Target, a Bacillota protein annotated as bacteriophage lambda head decoration protein D: MFLKKKQTYQNDPSFISSYHSISRTRTATQDMGKEIGGKIILKAGSVYPANDETAEGIVVNDVDLTNGGYPVAVLVEGYVYEDRLPEEVTPEAKAVLKEIKFEAYNHGGE

Starting binder, a nanobody numbered sequentially along its chain: QVQLVESGGGLVQAGGSLRLSCAASGAIHKINMMTWFRQAPGKEREFVAAVEVEDGDTTYLPSVKGRFTISRDNAKNTVYLQMSSLKPEDTAVYYCGGMNFIFGRGFKVEDYWGQGTQVTVSS

Predicted starting complex, target first:
Amino acid sequence: MFLKKKQTYQNDPSFISSYHSISRTRTATQDMGKEIGGKIILKAGSVYPANDETAEGIVVNDVDLTNGGYPVAVLVEGYVYEDRLPEEVTPEAKAVLKEIKFEAYNHGGE
Amino acid sequence: QVQLVESGGGLVQAGGSLRLSCAASGAIHKINMMTWFRQAPGKEREFVAAVEVEDGDTTYLPSVKGRFTISRDNAKNTVYLQMSSLKPEDTAVYYCGGMNFIFGRGFKVEDYWGQGTQVTVSS
Repeated sequence: MFLKKKQTYQNDPSFISSYHSISRTRTATQDMGKEIGGKIILKAGSVYPANDETAEGIVVNDVDLTNGGYPVAVLVEGYVYEDRLPEEVTPEAKAVLKEIKFEAYNHGGE
Repeated sequence: QVQLVESGGGLVQAGGSLRLSCAASGAIHKINMMTWFRQAPGKEREFVAAVEVEDGDTTYLPSVKGRFTISRDNAKNTVYLQMSSLKPEDTAVYYCGGMNFIFGRGFKVEDYWGQGTQVTVSS
């Protein structure tokens, strides 16, 4: 059965530190995801499209790519708590993500 | 409210071509991504192609890349899927999708779908 309309709501993820951010829609592809429990998942907080000098932004929502590509929200401007991301953002990616400020949420206990 | 109406499906011989159309109406200015998905009998729905409305970026299922082309006519609010070199395994119901990503405190996604159009590729 095919649904004619579907709505999905999600709160901002914990790694977004600013009220004012800019996100854009992109297509995620299977090569961007990780196999988890028999599915291919692109985790929120991943660098899109890759964690290198091609970076465009930070994935805002988990997306299931098991059956191929799917639309995803990508933060392209704003403030991000780097220590809340699933992976460290490489220096190469940070160099091209000029509109994203990477901060630490947790400064203590280091 | 967004409505999507697919057309252009039919029966075609292997190696042939078809052009699917998806006409969008209603609050279409909010749609930021248009997609095609397909579903063959007994299988899960499968991504085929997408086009980002604002910048025209396209993405394809690897098995159709080079054979299928997604395109958009802004003036007509219509997205197309040009299918060439069709194979029996392309047989499916093809669904047009439109996505409205709404950003703010959190985000909301509104997905709109057509009723589908049958494509049958005979050998």

The nanobody's CDR3 loop runs alongside the target's K4–Q10 strand, pairing backbone to backbone. Nearby, binder side chains meet a surface formed by target T25–T27 and Y70–A73. Every structure and binding outcome here is computed, not measured.

Each mutant is compared with the parent, the best design so far. Swaps always name binder residues.

## Mutant 1: K108I

In CDR3, K108 rests against target Q7. How does K108I fare against the parent?

Prediction: It fares worse.

The model cannot place this mutant reliably. A greasy, branched side chain may suit this polar spot poorly.

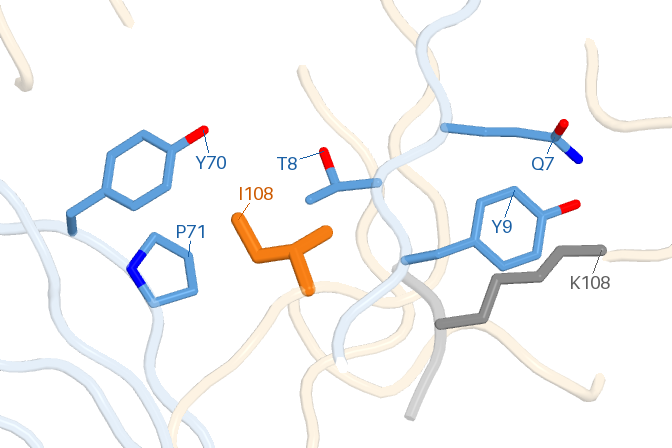
K108I overlaid on the parent's pose near Q7 and Y9, with the old side chain gray, the new one orange and target residues blue. Throughout, dashed lines are the polar contacts of just the one model drawn; the text goes by what most predictions agree on, which may be fewer bonds.

## Mutant 2: F103L+V109L

In CDR3, F103 touches target S23 and A73, while V109 pairs its backbone with target T8. How does F103L+V109L rate?

Prediction: Harmful, most likely.

No dependable pose emerges, so contacts cannot show which swap is responsible.

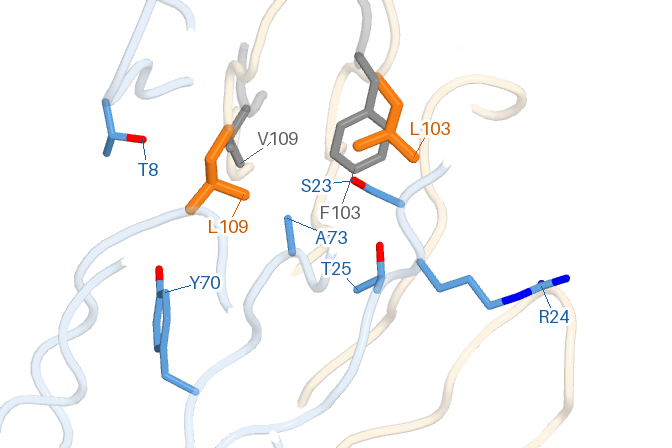
F103L+V109L near target T8, S23 and A73.

## Mutant 3: M99F+F107W

Also in CDR3, M99 touches target P71. F107 meets target Q10 and N61, with a backbone hydrogen bond to Q10. Would M99F+F107W help or hurt?

Prediction: Help.

F99 adds target Y70, and W107 adds K6 and V60. The larger aromatic surfaces may outweigh lost backbone bonds to T8 and K6, though neither swap can take sole credit. This becomes the parent.

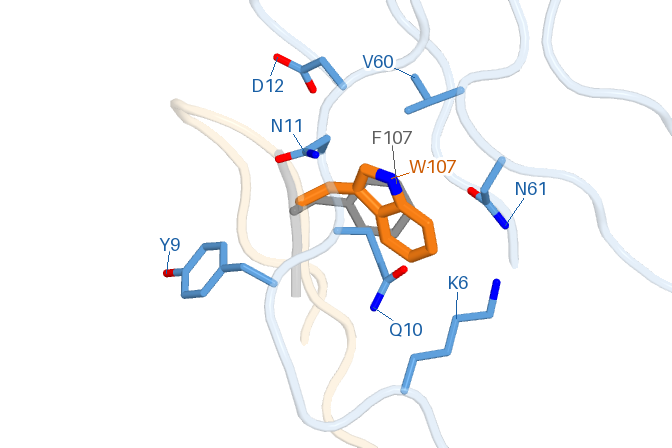
F107W near target K6, Q10, V60 and N61.

## Mutant 4: K108Q

K108 now lies against target Q7 and Y9 and hydrogen-bonds to Q7's backbone. Does K108Q weaken binding?

Prediction: No, binding looks unaffected.

Glutamine keeps only Y9, while V109 regains its bond to target T8. The positive charge seems dispensable. The parent stays.

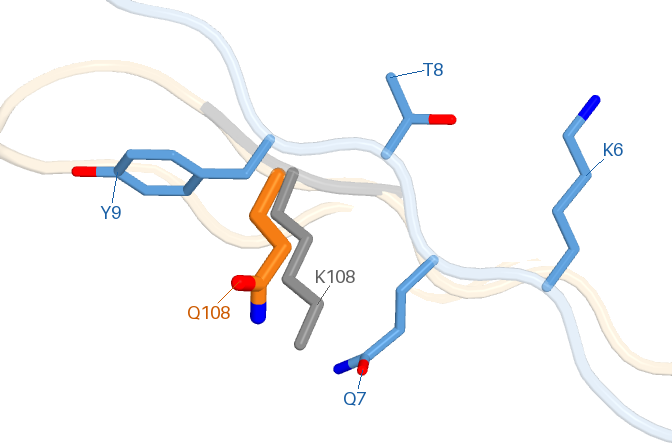
K108Q near target Q7 and Y9.

## Mutant 5: E52K

In CDR2, E52 forms a salt bridge with target R26. How does E52K compare with the parent?

Prediction: It fares far worse.

The complex no longer settles into a convincing arrangement. Lysine probably turns attraction to R26 into repulsion.

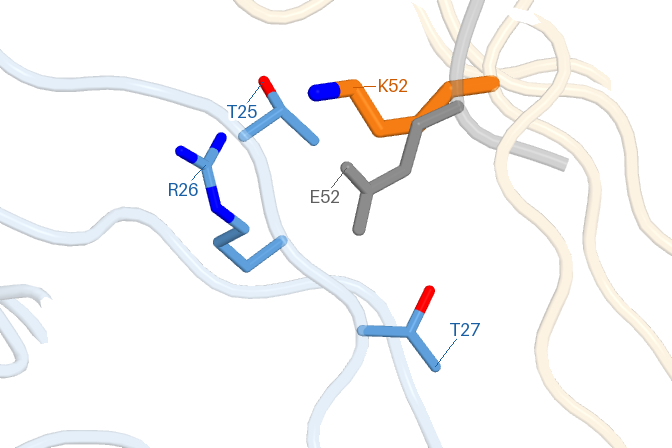
E52K near target T25, R26 and T27.

## Mutant 6: D111E

Late in CDR3, D111 only grazes target K5 and Y70. What is the verdict on D111E?

Prediction: Beneficial, most likely.

E111 hydrogen-bonds to Y70, lies against target K6 and pairs with its backbone. V109's bond to T8 also returns. The extra methylene plausibly lets the acid reach Y70 while the strands stay paired. This is the new parent.

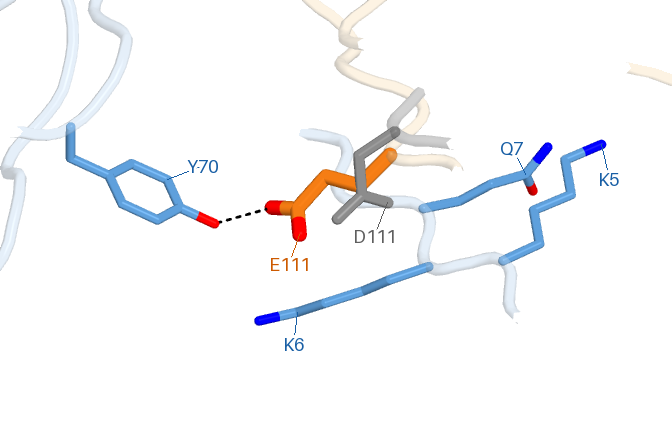
D111E near target K5, K6 and Y70.

## Mutant 7: M33S+E111L

In CDR1, M33 spans target T25, R26, T27 and P71, while E111 holds target K6 and Y70. Would M33S+E111L help or hurt?

Prediction: Hurt, badly.

S33 reaches only P71. L111 loses the Y70 bond, and the strand pairing slips by a residue, putting it opposite Q7. Either the lost packing or the lost anchor could be responsible.

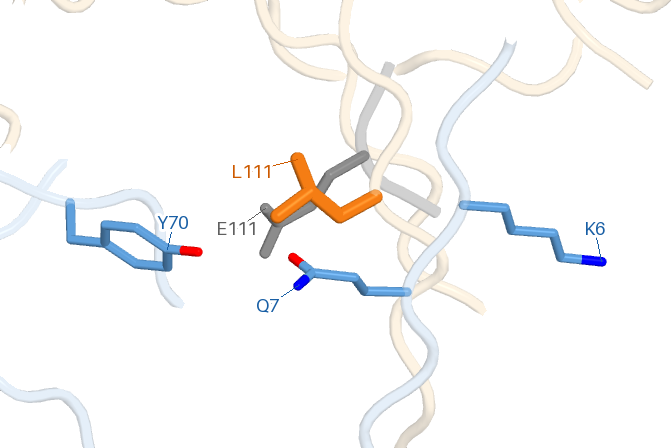
E111L near target K6, Q7 and Y70.

## Mutant 8: F103L+W107F+V109M

F103 touches target S23, R24 and A73. W107 meets target Q10, V60 and N61, and V109 pairs with T8. Does F103L+W107F+V109M weaken binding?

Prediction: No, it looks about the same.

L103 moves toward target I16 and V60. F107 pairs with N11 and M109 with Y9, so a shifted strand pairing is apparently not always costly. The parent stays.

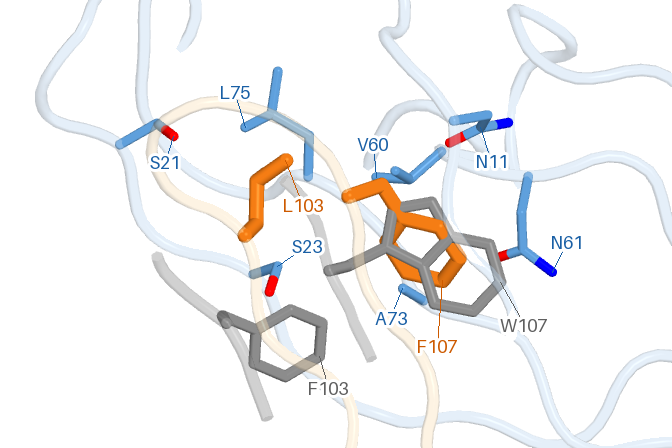
W107F and F103L near target N11, S23, V60 and A73.

## Mutant 9: F99R

F99 sits against target Y70 and P71. How does F99R fare?

Prediction: Far worse.

The model finds no trustworthy pose. Arginine probably pays heavily for bringing a charge between these nonpolar ring surfaces.

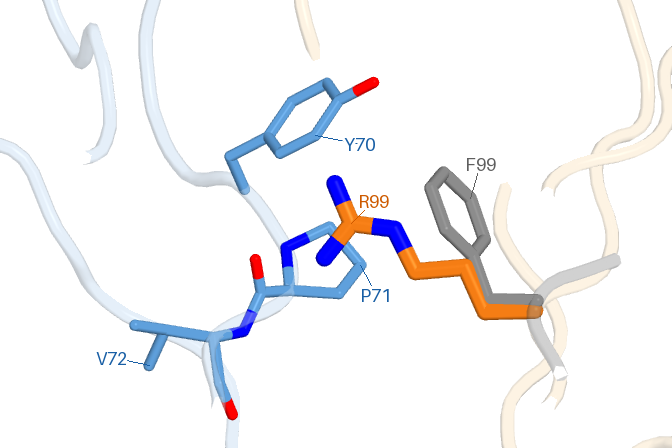
F99R overlaid on the parent's pose near target Y70 and P71.

## Mutant 10: N32R+F103S+R105A

In CDR1, N32 brushes target T25. F103 covers target S23, R24 and A73, and R105's backbone bonds to Y9. How does N32R+F103S+R105A rate?

Prediction: Probably harmful.

R32 still just brushes T25, and A105 keeps the backbone bond, but S103 has no lasting contact. Lost packing at 103 is the likeliest cause, though it is not isolated.

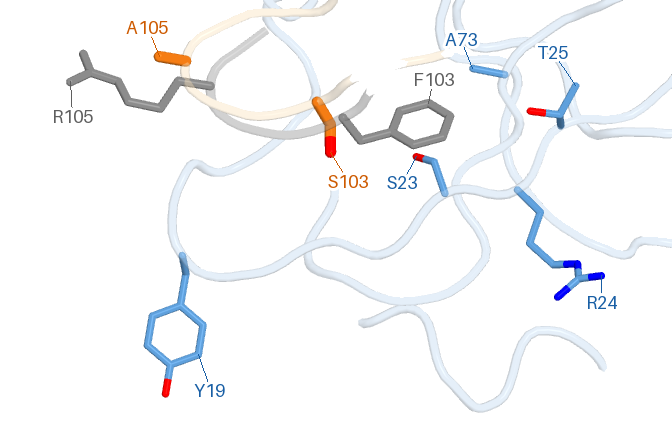
F103S and R105A near target Y19, S23, R24 and A73.

## Mutant 11: V109N+E111Y

V109 pairs with target T8, and E111 bonds to target K6 and Y70. Would V109N+E111Y help or hurt?

Prediction: Hurt.

The pairing slips, matching N109 with Y9 and Y111 with Q7. Y111 leans on Y70 and P71, which may not make up for glutamate's hydrogen bond. Asparagine is also a poorer strand former than valine.

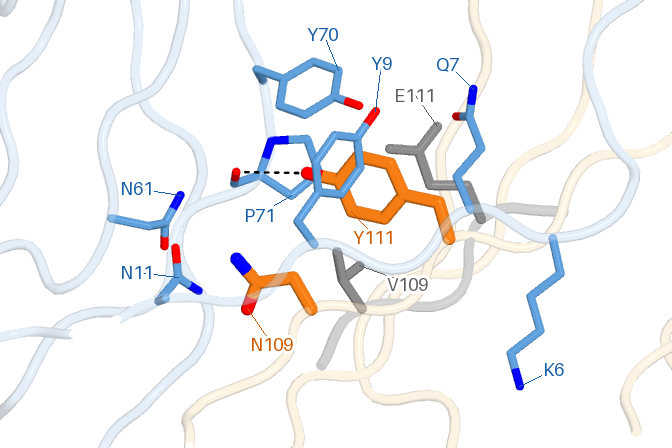
V109N+E111Y near target Q7, Y9, Y70 and P71.

## Mutant 12: F103L

The parent's F103 rests on target S23, R24 and A73. Does F103L alone weaken binding?

Prediction: Yes, it does.

Leucine retains only S23. With W107 present, it seems to give up the ring's coverage without finding a replacement.

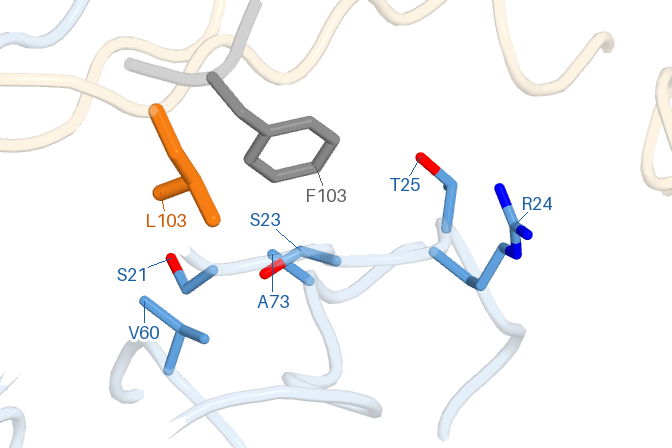
F103L near target S23, R24 and A73.

## Mutant 13: F99L+Y112T

F99 contacts target Y70 and P71, and Y112, at the end of CDR3, contacts target K5. How does F99L+Y112T compare?

Prediction: It fares far worse.

Its placement is too uncertain to read contacts from. Both swaps remove an aromatic ring from the interface, and either loss could matter.

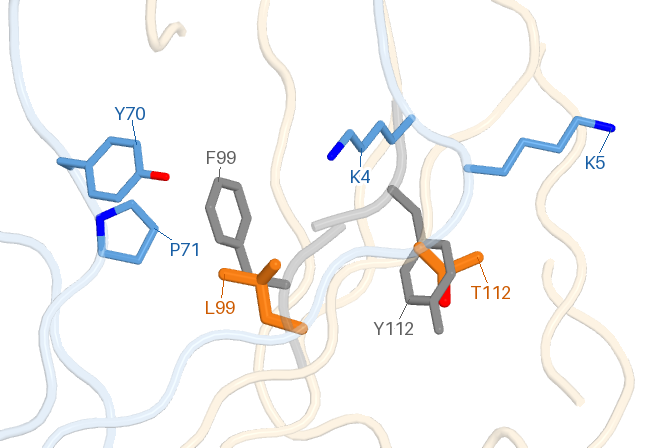
F99L+Y112T near target K5, Y70 and P71.

## Mutant 14: N32T

N32 makes only glancing contact with target T25. How does N32T rate?

Prediction: Neutral, most likely.

Threonine hydrogen-bonds to T25, but such a bond may merely replace one with water. The swap is not kept.

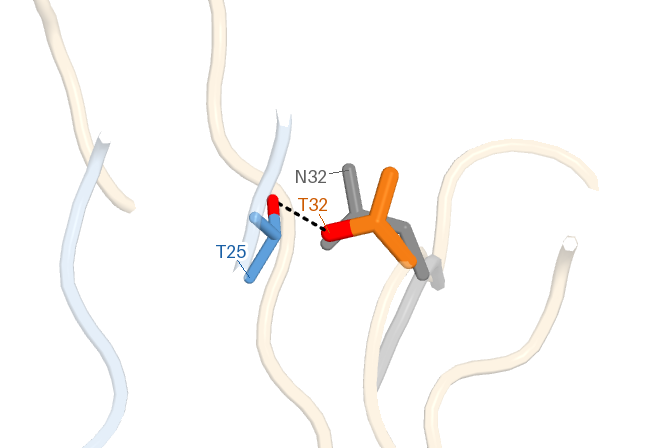
N32T beside target T25.

## Mutant 15: D57I+F103L+W107F

In CDR2, D57 has no persistent target contact. F103 touches target S23, R24 and A73, and W107 meets Q10, V60 and N61. Would D57I+F103L+W107F help or hurt?

Prediction: Help.

L103 settles on target I16 and V60, while F107 keeps the Q10 pairing and adds A73. The smaller ring may let leucine reach this hydrophobic patch. However, the same pair only broke even in mutant 8, and contacts cannot explain any contribution from I57, which stays off the target. All three swaps enter the parent.

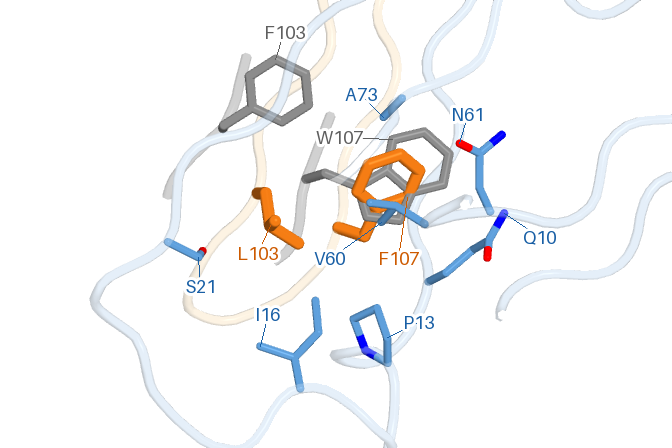
W107F and F103L near target Q10, I16, V60 and A73.

## Mutant 16: N32T+K108S

N32 skims target T25, and K108 lies against target Q7 and Y9. Does N32T+K108S weaken binding?

Prediction: No, binding looks unaffected.

T32 bonds to T25, and S108 keeps Y9 but loses Q7. Both positions appear tolerant of small polar residues. The parent stays.

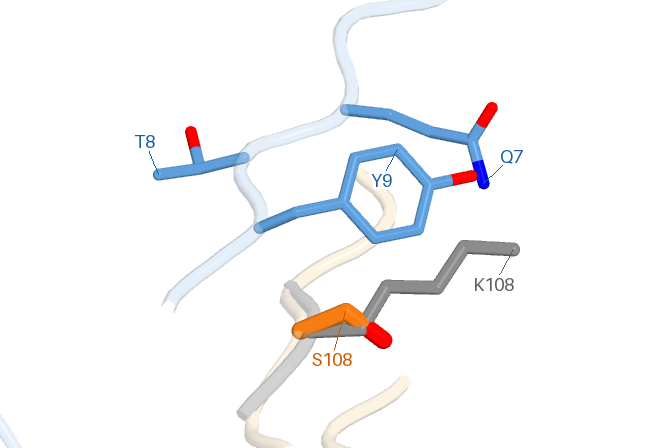
K108S near target Q7 and Y9.

## Mutant 17: F99Q+E110H

F99 covers target Y70 and P71, while E110 in CDR3 touches target Q7. How does F99Q+E110H fare?

Prediction: Far worse.

H110 still touches Q7, but Q99 loses Y70, and binder M33 and L103 also shed contacts. The missing ring is the likelier cause, in line with the other replacements of F99, though E110H may contribute.

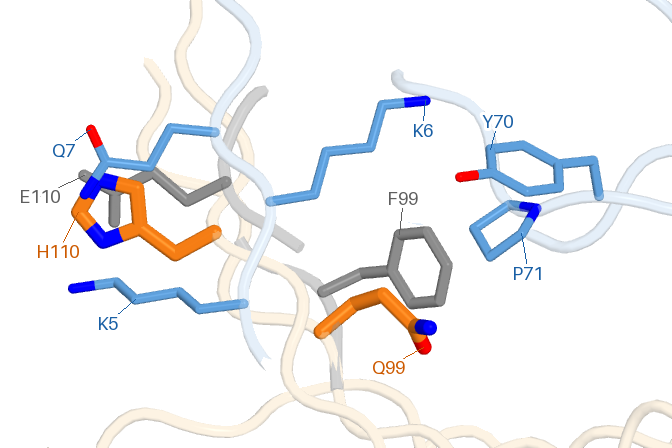
F99Q+E110H near target Q7, Y70 and P71.

## Mutant 18: L103R

L103 nestles against target I16 and V60. What is the verdict on L103R?

Prediction: Very harmful, most likely.

Arginine leaves that patch and only brushes target S21 and S23, while F107 loses A73. A charged group probably cannot be accommodated among these hydrophobic residues.

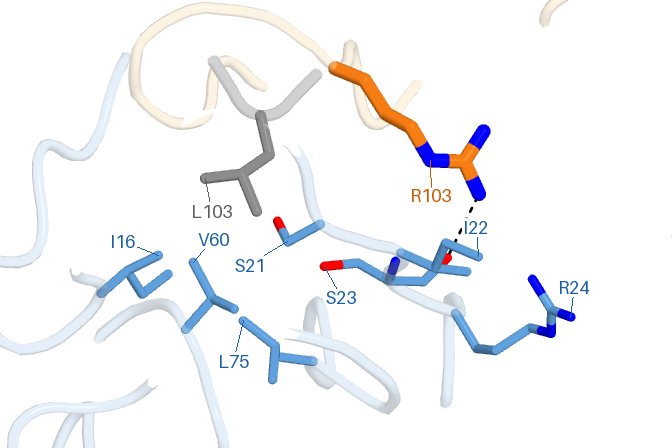
L103R near target I16, S21, S23 and V60.

## Mutant 19: V109M

V109 pairs its backbone with target T8. Would V109M help or hurt?

Prediction: Neither, really.

Methionine keeps the bond and adds side-chain contact with T8. The backbone seems to do most of the work here, and the parent stays.

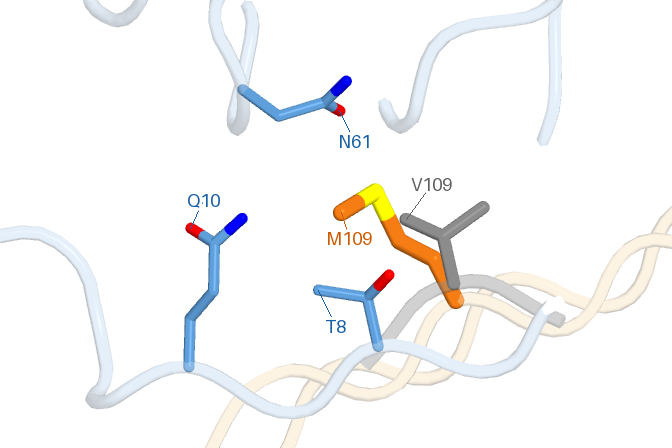
V109M near target T8, Q10 and N61.

## What this target wants

The best design overall is mutant 15: QVQLVESGGGLVQAGGSLRLSCAASGAIHKINMMTWFRQAPGKEREFVAAVEVEDGITTYLPSVKGRFTISRDNAKNTVYLQMSSLKPEDTAVYYCGGFNFILGRGFKVEEYWGQGTQVTVSS

It differs from the start by D57I+M99F+F103L+D111E, with position 107 back at phenylalanine. Its modelled interface is confident, and it is predicted to bind far better than the starting nanobody.

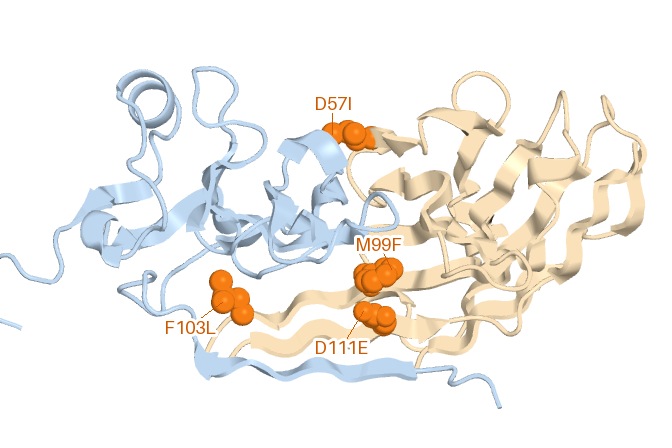
The final complex, with the target pale blue, the binder pale orange and side chains that differ from the start as orange spheres.

The predictions favor a CDR3 that extends the target's strand, with binder positions 107, 109, 111 and 113 pairing with target Q10, T8, K6 and K4. Glutamate is preferred at 111, where it also reaches target Y70. Valine or methionine serves at 109, and lysine, glutamine or serine at 108.

They also favor hydrophobic packing beside that strand: phenylalanine at 99 against target Y70 and P71, and leucine at 103 against I16 and V60, provided 107 is phenylalanine. Binder M33 and F101 cover the surface around target T25 and P71, though neither was tested alone. An acid at 52 complements target R26.

The swaps predicted to cost most on their own put a positive charge at 52, 99 or 103. Isoleucine at 108 is also best avoided, and an added hydrogen bond at 32 brings no evident gain.